# A nanobody on the helices of a DUF86 protein

The surface this nanobody covered on its target, a DUF86 domain-containing protein from Alphaproteobacteria, was mostly helical: a hydrophobic patch bordered by polar and charged side chains. All structures and binding outcomes here were computed rather than measured.

Target sequence: MGRTVLLRLSDIMDAISGIEAVIGQASFKSYTDNWGMQRAVERGLEIISEASRHIPDDLKELAPDIPWRQIAAIGNLLRHEYQRTDVRATWNIVGEHLPPLAAAIRLLTAEAERQERE

Starting nanobody: QLQLVESGGGLVQAGGSLRLSCTASGRTYTMGWFRQGPGKEREFVASIYWRIGSTYYADSVKGRFTISRDNAKNTLYLQMNSLKSEDTAVYYCAKINAWPLSDSYYLDDDDIVWGKGTRVTVSS

Predicted complex (target, then binder):
């Protein structure tokens, strides 16, 4: 696990932070009415999906409750099955799943940094 | 590892009410209830996003069943009112380990951690 892994973990954290900044204090209603905000969230989720494919499996084992396989797959669905993407689904992923993912990424980052110092 | 323990099943007369409980050991995210009636495949009943509280219901139970959770007790509930004979089934608590992008997202068995089930019998 080298500095490239730390860059991928940082990409995930940056995307989470970007999504949170774009949403700000928006309600679900205002999110539903904001085409641009929805597209930004979808793009942030694509970045998370792509970066997650580059995290080593042994590091992912530190956070087994995170559905890494499903996260790795959602980027393709967002790109190629866009008319099946539900506005409520992306909203729910942001509220429900990004906080646990952020906590997991912090854990993985700390472990990767520890391994780099050795 | 996550363990799911259901309780609250039993025999009830049609029109009656019953409350199921499911206690989870460990972190809880999206959770739900499924059921399997005699000679039928397992079917979705209700789900809840643990953190944000959003709920979903099968059409067959809307208005009669209410899913809820108690975060402090790490417990999922299903309040079942106006019970019908068709509601007779084994009810399963489930953790849904997925990031669905639509209501039509298909879940594999690998995406779900199942409880042992609790039997509900609705007599006429």
């Amino acid at each position: 696990m080298g500095r490239t892994v730390l860059l991928r973990l940082s990409d995930i954290m940056d995307a989470i932070s970007g999504i949170e900044a774009v949403i700000g204090q928006a309600s679900f209603k205002s999110y539903t009415d904001n085409w641009g905000m929805q597209r930004a969230v979808e793009r942030g989720l694509e970045i998370i999906s792509e970066a997650s494919r580059h995290i080593p499996d042994d590091l992912k084992e530190l956070a087994p409750d995170i559905p890494w396989r499903q996260i790795a797959a959602i980027g393709n669905l967002l790109r190629h099955e866009y008319q099946r993407t539900d506005v409520r689904a992306t909203w729910n992923i942001v509220g429900e799943h990004l906080p646990p993912l952020a906590a997991a990424i912090r854990l993985l980052t700390a472990e990767a940094e520890r391994q780099e110092r050795e | 590892q996550l363990q799911l323990v259901e309780s609250g099943g039993g025999l009830v007369q049609a029109g009656g009410s019953l409350r199921l409980s499911c206690t989870a050991s460990g972190r809880t995210y999206t959770m739900g209830w499924f059921r399997q009636g005699p000679g039928k495949e397992r079917e979705f009943v209700a789900s809840i996003y643990w953190r944000i509280g959003s709920t979903y219901y099968a059409d067959s139970v809307k208005g009669r069943f209410t899913i809820s959770r108690d975060n402090a007790k790490n417990t999922l509930y299903l309040q079942m009112n106006s019970l019908k004979s068709e509601d007779t089934a084994v009810y399963y608590c489930a953790k849904i380990n997925a990031w669905p992008l639509s209501d039509s997202y298909y879940l594999d068995d690998d995406d779900i951690v199942w409880g042992k089930g609790t039997r509900v019998t609705v007599s006429s």

Residues are numbered sequentially along each chain, not by an antibody scheme. Each candidate was made from the current lead, the best design up to that point.

## Around target Asn92 and Glu96

The first candidate, Y29H, replaced a binder tyrosine that rested against target Asp65 and Pro100. Its predicted binding was about the same as that of the starting design, which remained the current lead. His29 kept only the Pro100 contact, suggesting that touching Asp65 mattered little.

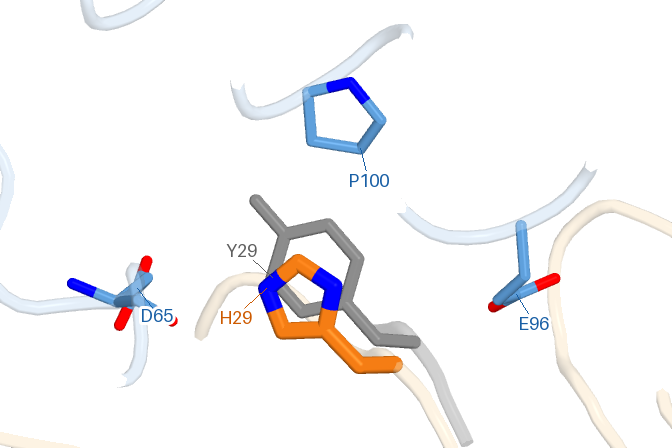
Y29H beside target Asp65, Glu96 and Pro100, with the old side chain gray, the new one orange and target residues blue. Dashes in these pictures mark polar contacts in a single prediction; a bond that most other predictions lack is treated as absent in the text.

Y49D+Y56K changed binder Tyr49, which lay against target Asn92 and Glu96, and Tyr56, which touched target Arg88 and hydrogen-bonded to Asn92. This candidate was predicted to bind far less tightly and was dropped. It could not be placed reliably, perhaps because each new charge faced a like one.

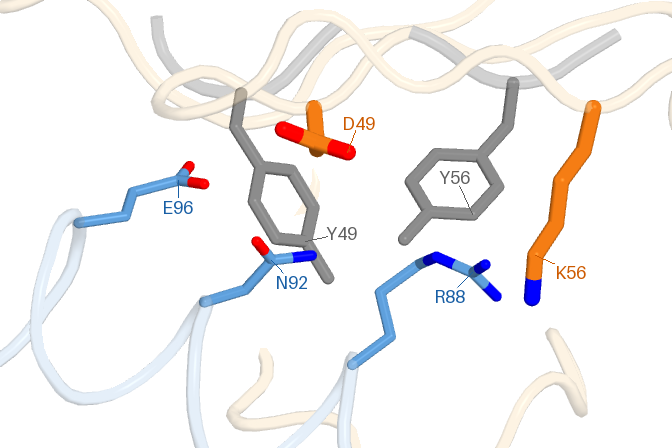
Y49D+Y56K with target Arg88, Asn92 and Glu96.

In I52N+N97F, binder Ile52 had contacted target Asn92, Gly95 and Glu96, while binder Asn97 only grazed target Asp65, Pro67 and Gln70. Modelled binding worsened sharply, and neither mutation was kept. No dependable pose emerged, so lost hydrophobic packing and added bulk both remained possible causes.

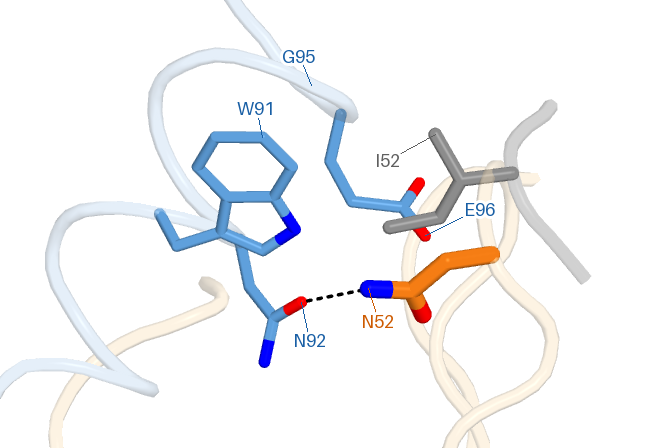
I52N with target Trp91, Asn92, Gly95 and Glu96.

Y29K+Y49R put positive charges in place of the binder tyrosines touching target Asp65, Pro100, Asn92 and Glu96. What the pair did was greatly reduce predicted binding, and it was discarded. The pose was uncertain, but nearby acidic residues apparently were not enough to make these charges welcome.

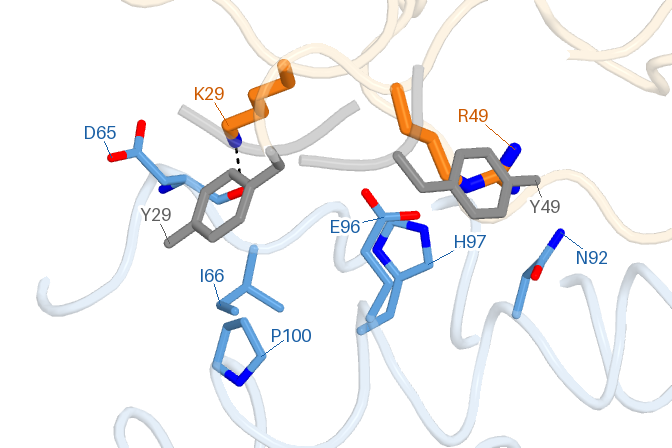
Y29K+Y49R with target residues including Asp65, Asn92, Glu96 and Pro100.

R51Q shortened binder Arg51, which lay against target Glu96 and Pro99 and hydrogen-bonded to the Gly95 backbone. The mutation was expected to weaken the complex, so the current lead stood. Without a trustworthy pose, no contacts could explain why.

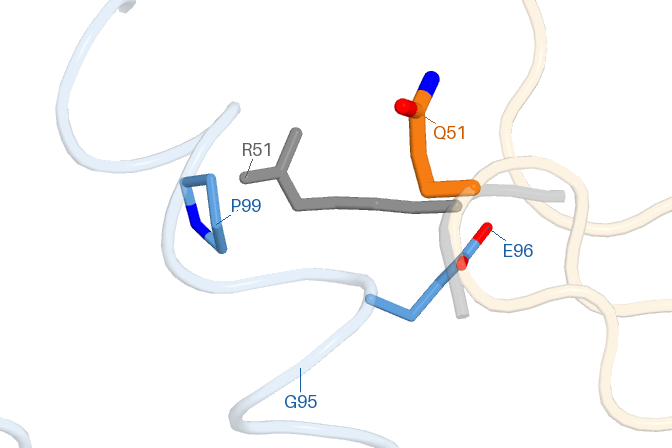
R51Q with target Gly95, Glu96 and Pro99.

W50N+R51Y changed the same arginine along with binder Trp50, whose backbone hydrogen-bonded to target Glu96. Computed affinity was lower than the current lead's, and the pair was set aside. Placement was again unreliable; the mutations may have disturbed the loop that presented its backbone to Glu96.

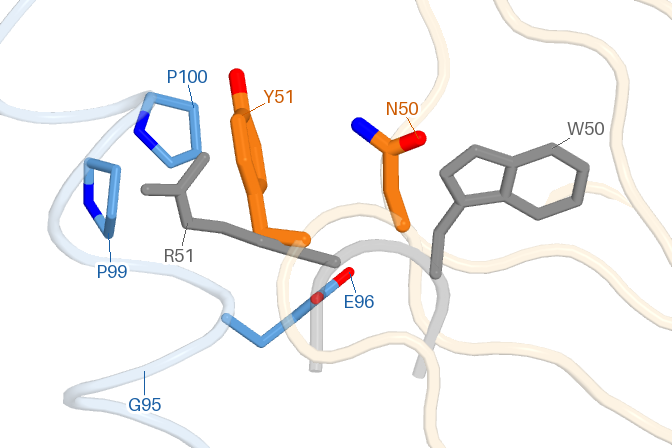
W50N+R51Y with target Gly95, Glu96, Pro99 and Pro100.

## The hydrophobic patch and its borders

P100L+D108Q altered CDR3, the nanobody's long third binding loop, where Pro100 had brushed target Ala89 and Ile93, and Asp108 had scarcely reached target Arg69. This candidate was a stronger predicted binder and became the current lead.

Binder Leu100 settled against target Ile74 and Ile93, and binder Gln108 hydrogen-bonded to Arg69, although binder Leu101 lost its contacts with target Leu77, Leu78 and Asp86. Leucine plausibly suited the greasy patch, and glutamine reaches farther than aspartate, but neither was tested alone.

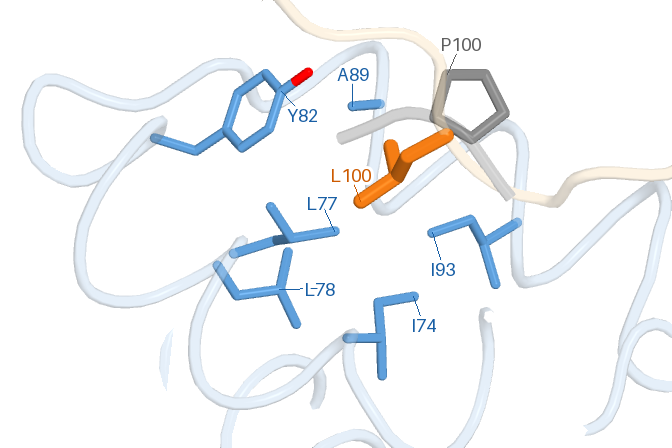
P100L with target residues including Ile74, Leu77, Ala89 and Ile93.

Y29H was then tried on this background, where binder Tyr29 still touched target Asp65 and Pro100. It was predicted to bind about as tightly and was not adopted. His29 now met target Asp65 and His97, suggesting that either ring could find comparable contacts here.

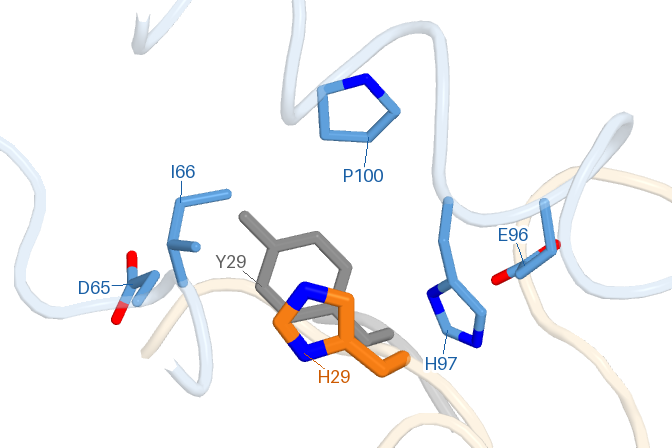
Y29H with target Asp65, Ile66, Glu96, His97 and Pro100.

T30V swapped a hydroxyl for a methyl at binder Thr30, which had only skimmed target Glu96 and His97. Predicted binding improved, and the mutation was carried forward. Val30 itself still just grazed His97, so its contacts did not explain the gain. The effect may have been indirect: among other shifts, binder Arg27 reached target Asp65 and binder Tyr29 reached His97.

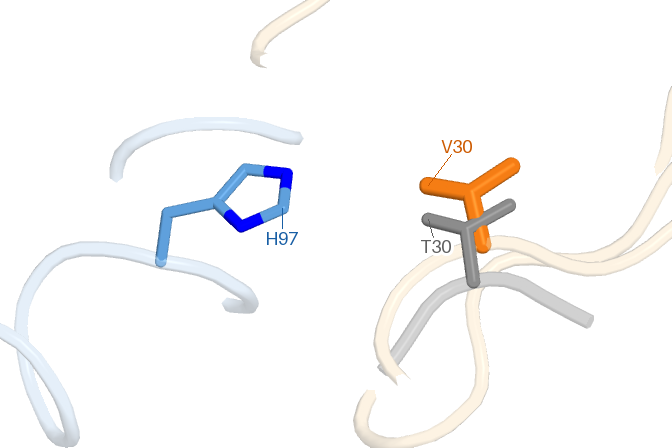
T30V beside target His97.

## The nanobody's second and third loops

S54G removed the side chain of binder Ser54, a hydrogen-bond partner of target Asn92. Its effect was to cut modelled binding steeply, so serine stayed. Gly54 made no lasting contact. The missing bond, glycine's extra flexibility, or both were probably responsible.

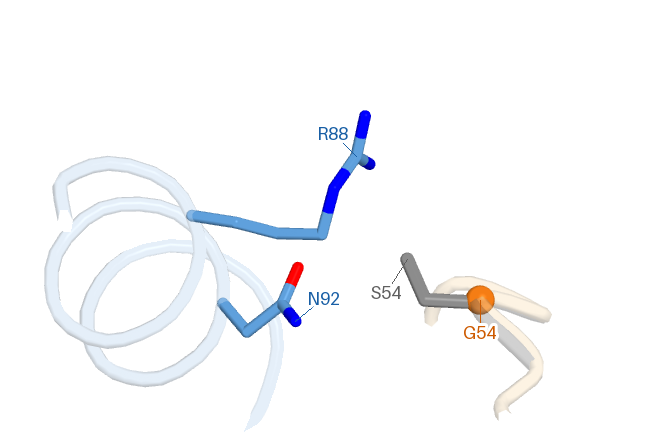
S54G with target Arg88 and Asn92.

R51Q+Y106P replaced binder Arg51, in contact with target Gly95, Glu96 and Pro99, and binder Tyr106, which leaned on target Leu77. The pair was expected to strengthen the complex and joined the current lead.

Binder Gln51 kept the packing and backbone hydrogen bond with Glu96, while Pro106 had no stable target partner. Binder Trp50 and Trp99 gained backbone hydrogen bonds to target Glu96 and Gln70, respectively. Since R51Q alone had fared worse earlier, proline may have helped by shaping CDR3, though the background had also changed.

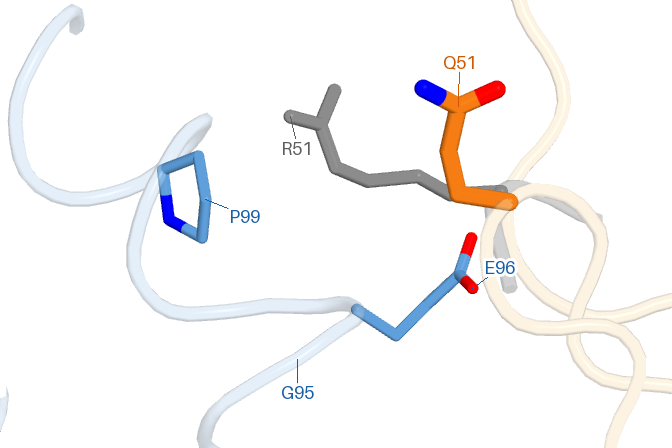
R51Q with target Gly95, Glu96 and Pro99.

Y49R+Q108M changed binder Tyr49, now against target Asn92, Glu96 and His97, and binder Gln108, hydrogen-bonded to target Arg69. Computed affinity was far lower, and both mutations were dropped.

Arg49 formed a salt bridge with Glu96, but binder Trp50 and Gln51 lost their backbone bonds to that residue. Met108 touched Arg69 without a hydrogen bond. The new ion pair apparently could not repay those losses.

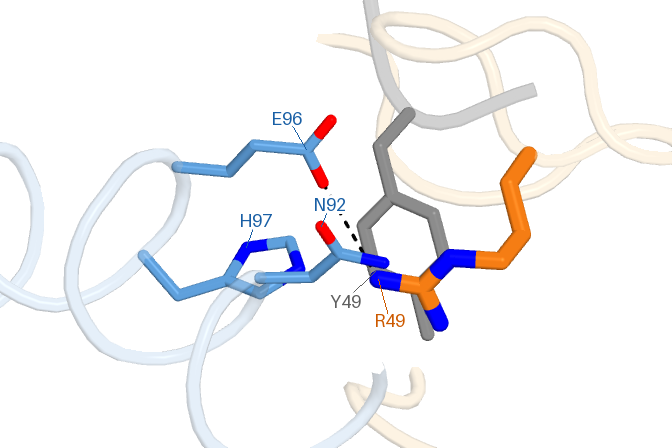
Y49R with target Asn92, Glu96 and His97.

In Y105H+D111G, binder Tyr105 had covered target Gln70 and Leu77, and binder Asp111 had formed a salt bridge with target Arg69. The candidate was a weaker predicted binder and was not kept. His105 found no consistent contact and Gly111 hardly reached the target, so the lost packing or the lost charge pair could account for the decline.

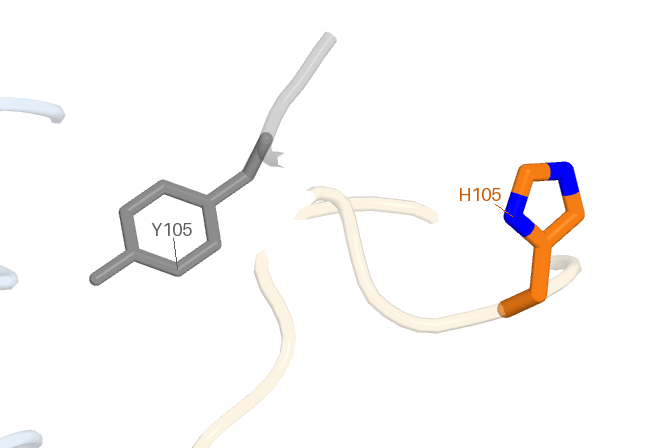
Y105H, with the old binder laid onto the new pose and no target residue near enough to draw.

## Beside target Glu96 and His97

Y29H+Y49Q replaced binder Tyr29, resting on target Pro100, and binder Tyr49, against target Asn92, Glu96 and His97. This candidate was predicted to bind more tightly and became the current lead.

His29 hydrogen-bonded to Glu96, and Gln49 to His97 while still touching Asn92 and Glu96. Neutral hydrogen-bonding groups seemed to suit this polar edge. Y29H alone had made little difference on earlier backgrounds, which pointed to Gln49 or to the combination.

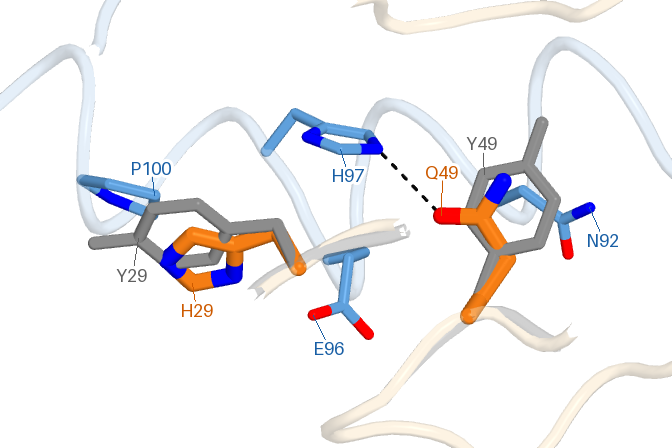
Y29H+Y49Q with target Asn92, Glu96, His97 and Pro100.

H29Y+I52T changed binder His29, which contacted target Glu96 and Pro100, and binder Ile52, which lay across target Asn92, Gly95 and Glu96. Modelled binding worsened greatly, and the current lead stood.

Tyr29 touched target His97 and Pro100 but made no bond to Glu96. Thr52 kept only its backbone bond to Glu96, and binder Gln49 lost its contacts. Glycine leaves a hollow on a helix surface, and isoleucine may have covered the one at Gly95 better than polar threonine or asparagine, though neither replacement was tested alone.

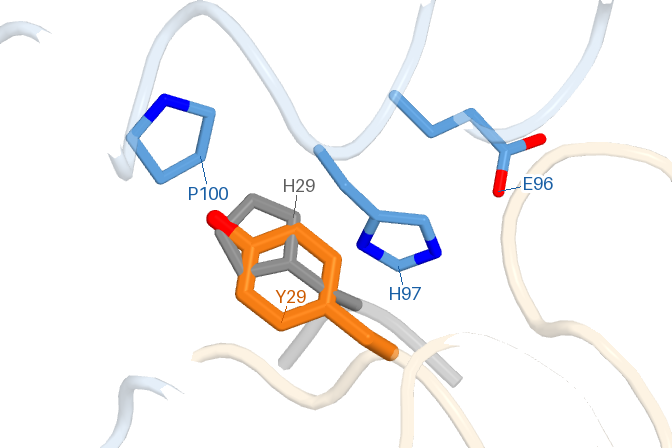
H29Y with target Glu96, His97 and Pro100.

## The whole interface

The best design carried Y29H+T30V+Y49Q+R51Q+P100L+Y106P+D108Q. It had a confidently modelled interface and was predicted to bind far better than the start.

Final sequence: QLQLVESGGGLVQAGGSLRLSCTASGRTHVMGWFRQGPGKEREFVASIQWQIGSTYYADSVKGRFTISRDNAKNTLYLQMNSLKSEDTAVYYCAKINAWLLSDSYPLQDDDIVWGKGTRVTVSS

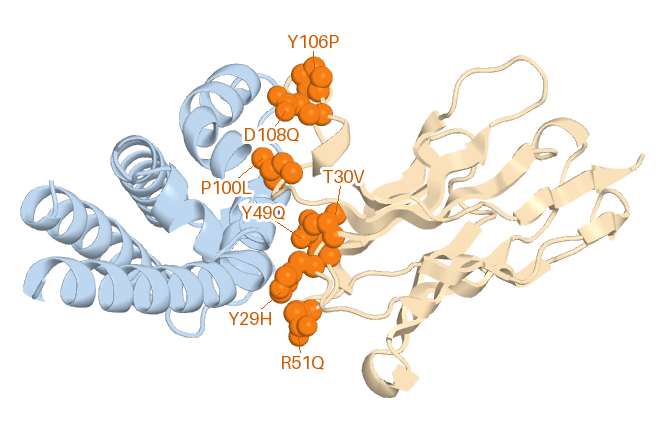
The final complex, with the target pale blue, the binder pale orange and side chains that differ from the start as orange spheres.

The predictions favored large nonpolar side chains over the target's hydrophobic patch: binder Trp99, never mutated, and Leu100 both contacted target Ile74 and Ile93. Alongside, they favored binder Tyr105 against target Gln70 and Leu77, and polar or acidic partners for target Arg69, supplied by binder Gln108, Asp110 and Asp111.

Along the target helix bearing Asn92, Glu96 and His97, they favored hydrogen bonding from binder His29, Gln49, Ser54 and Tyr56, hydrophobic Ile52, and the backbone of binder residues 50 to 52 held against Glu96. The clearest single-mutation evidence supported valine over threonine at binder position 30 and serine over glycine at 54.

Paired mutations gave more tentative guidance on what to avoid in the binder: a charge at position 49, a small polar residue at 52, or giving up Tyr105 and Asp111 together.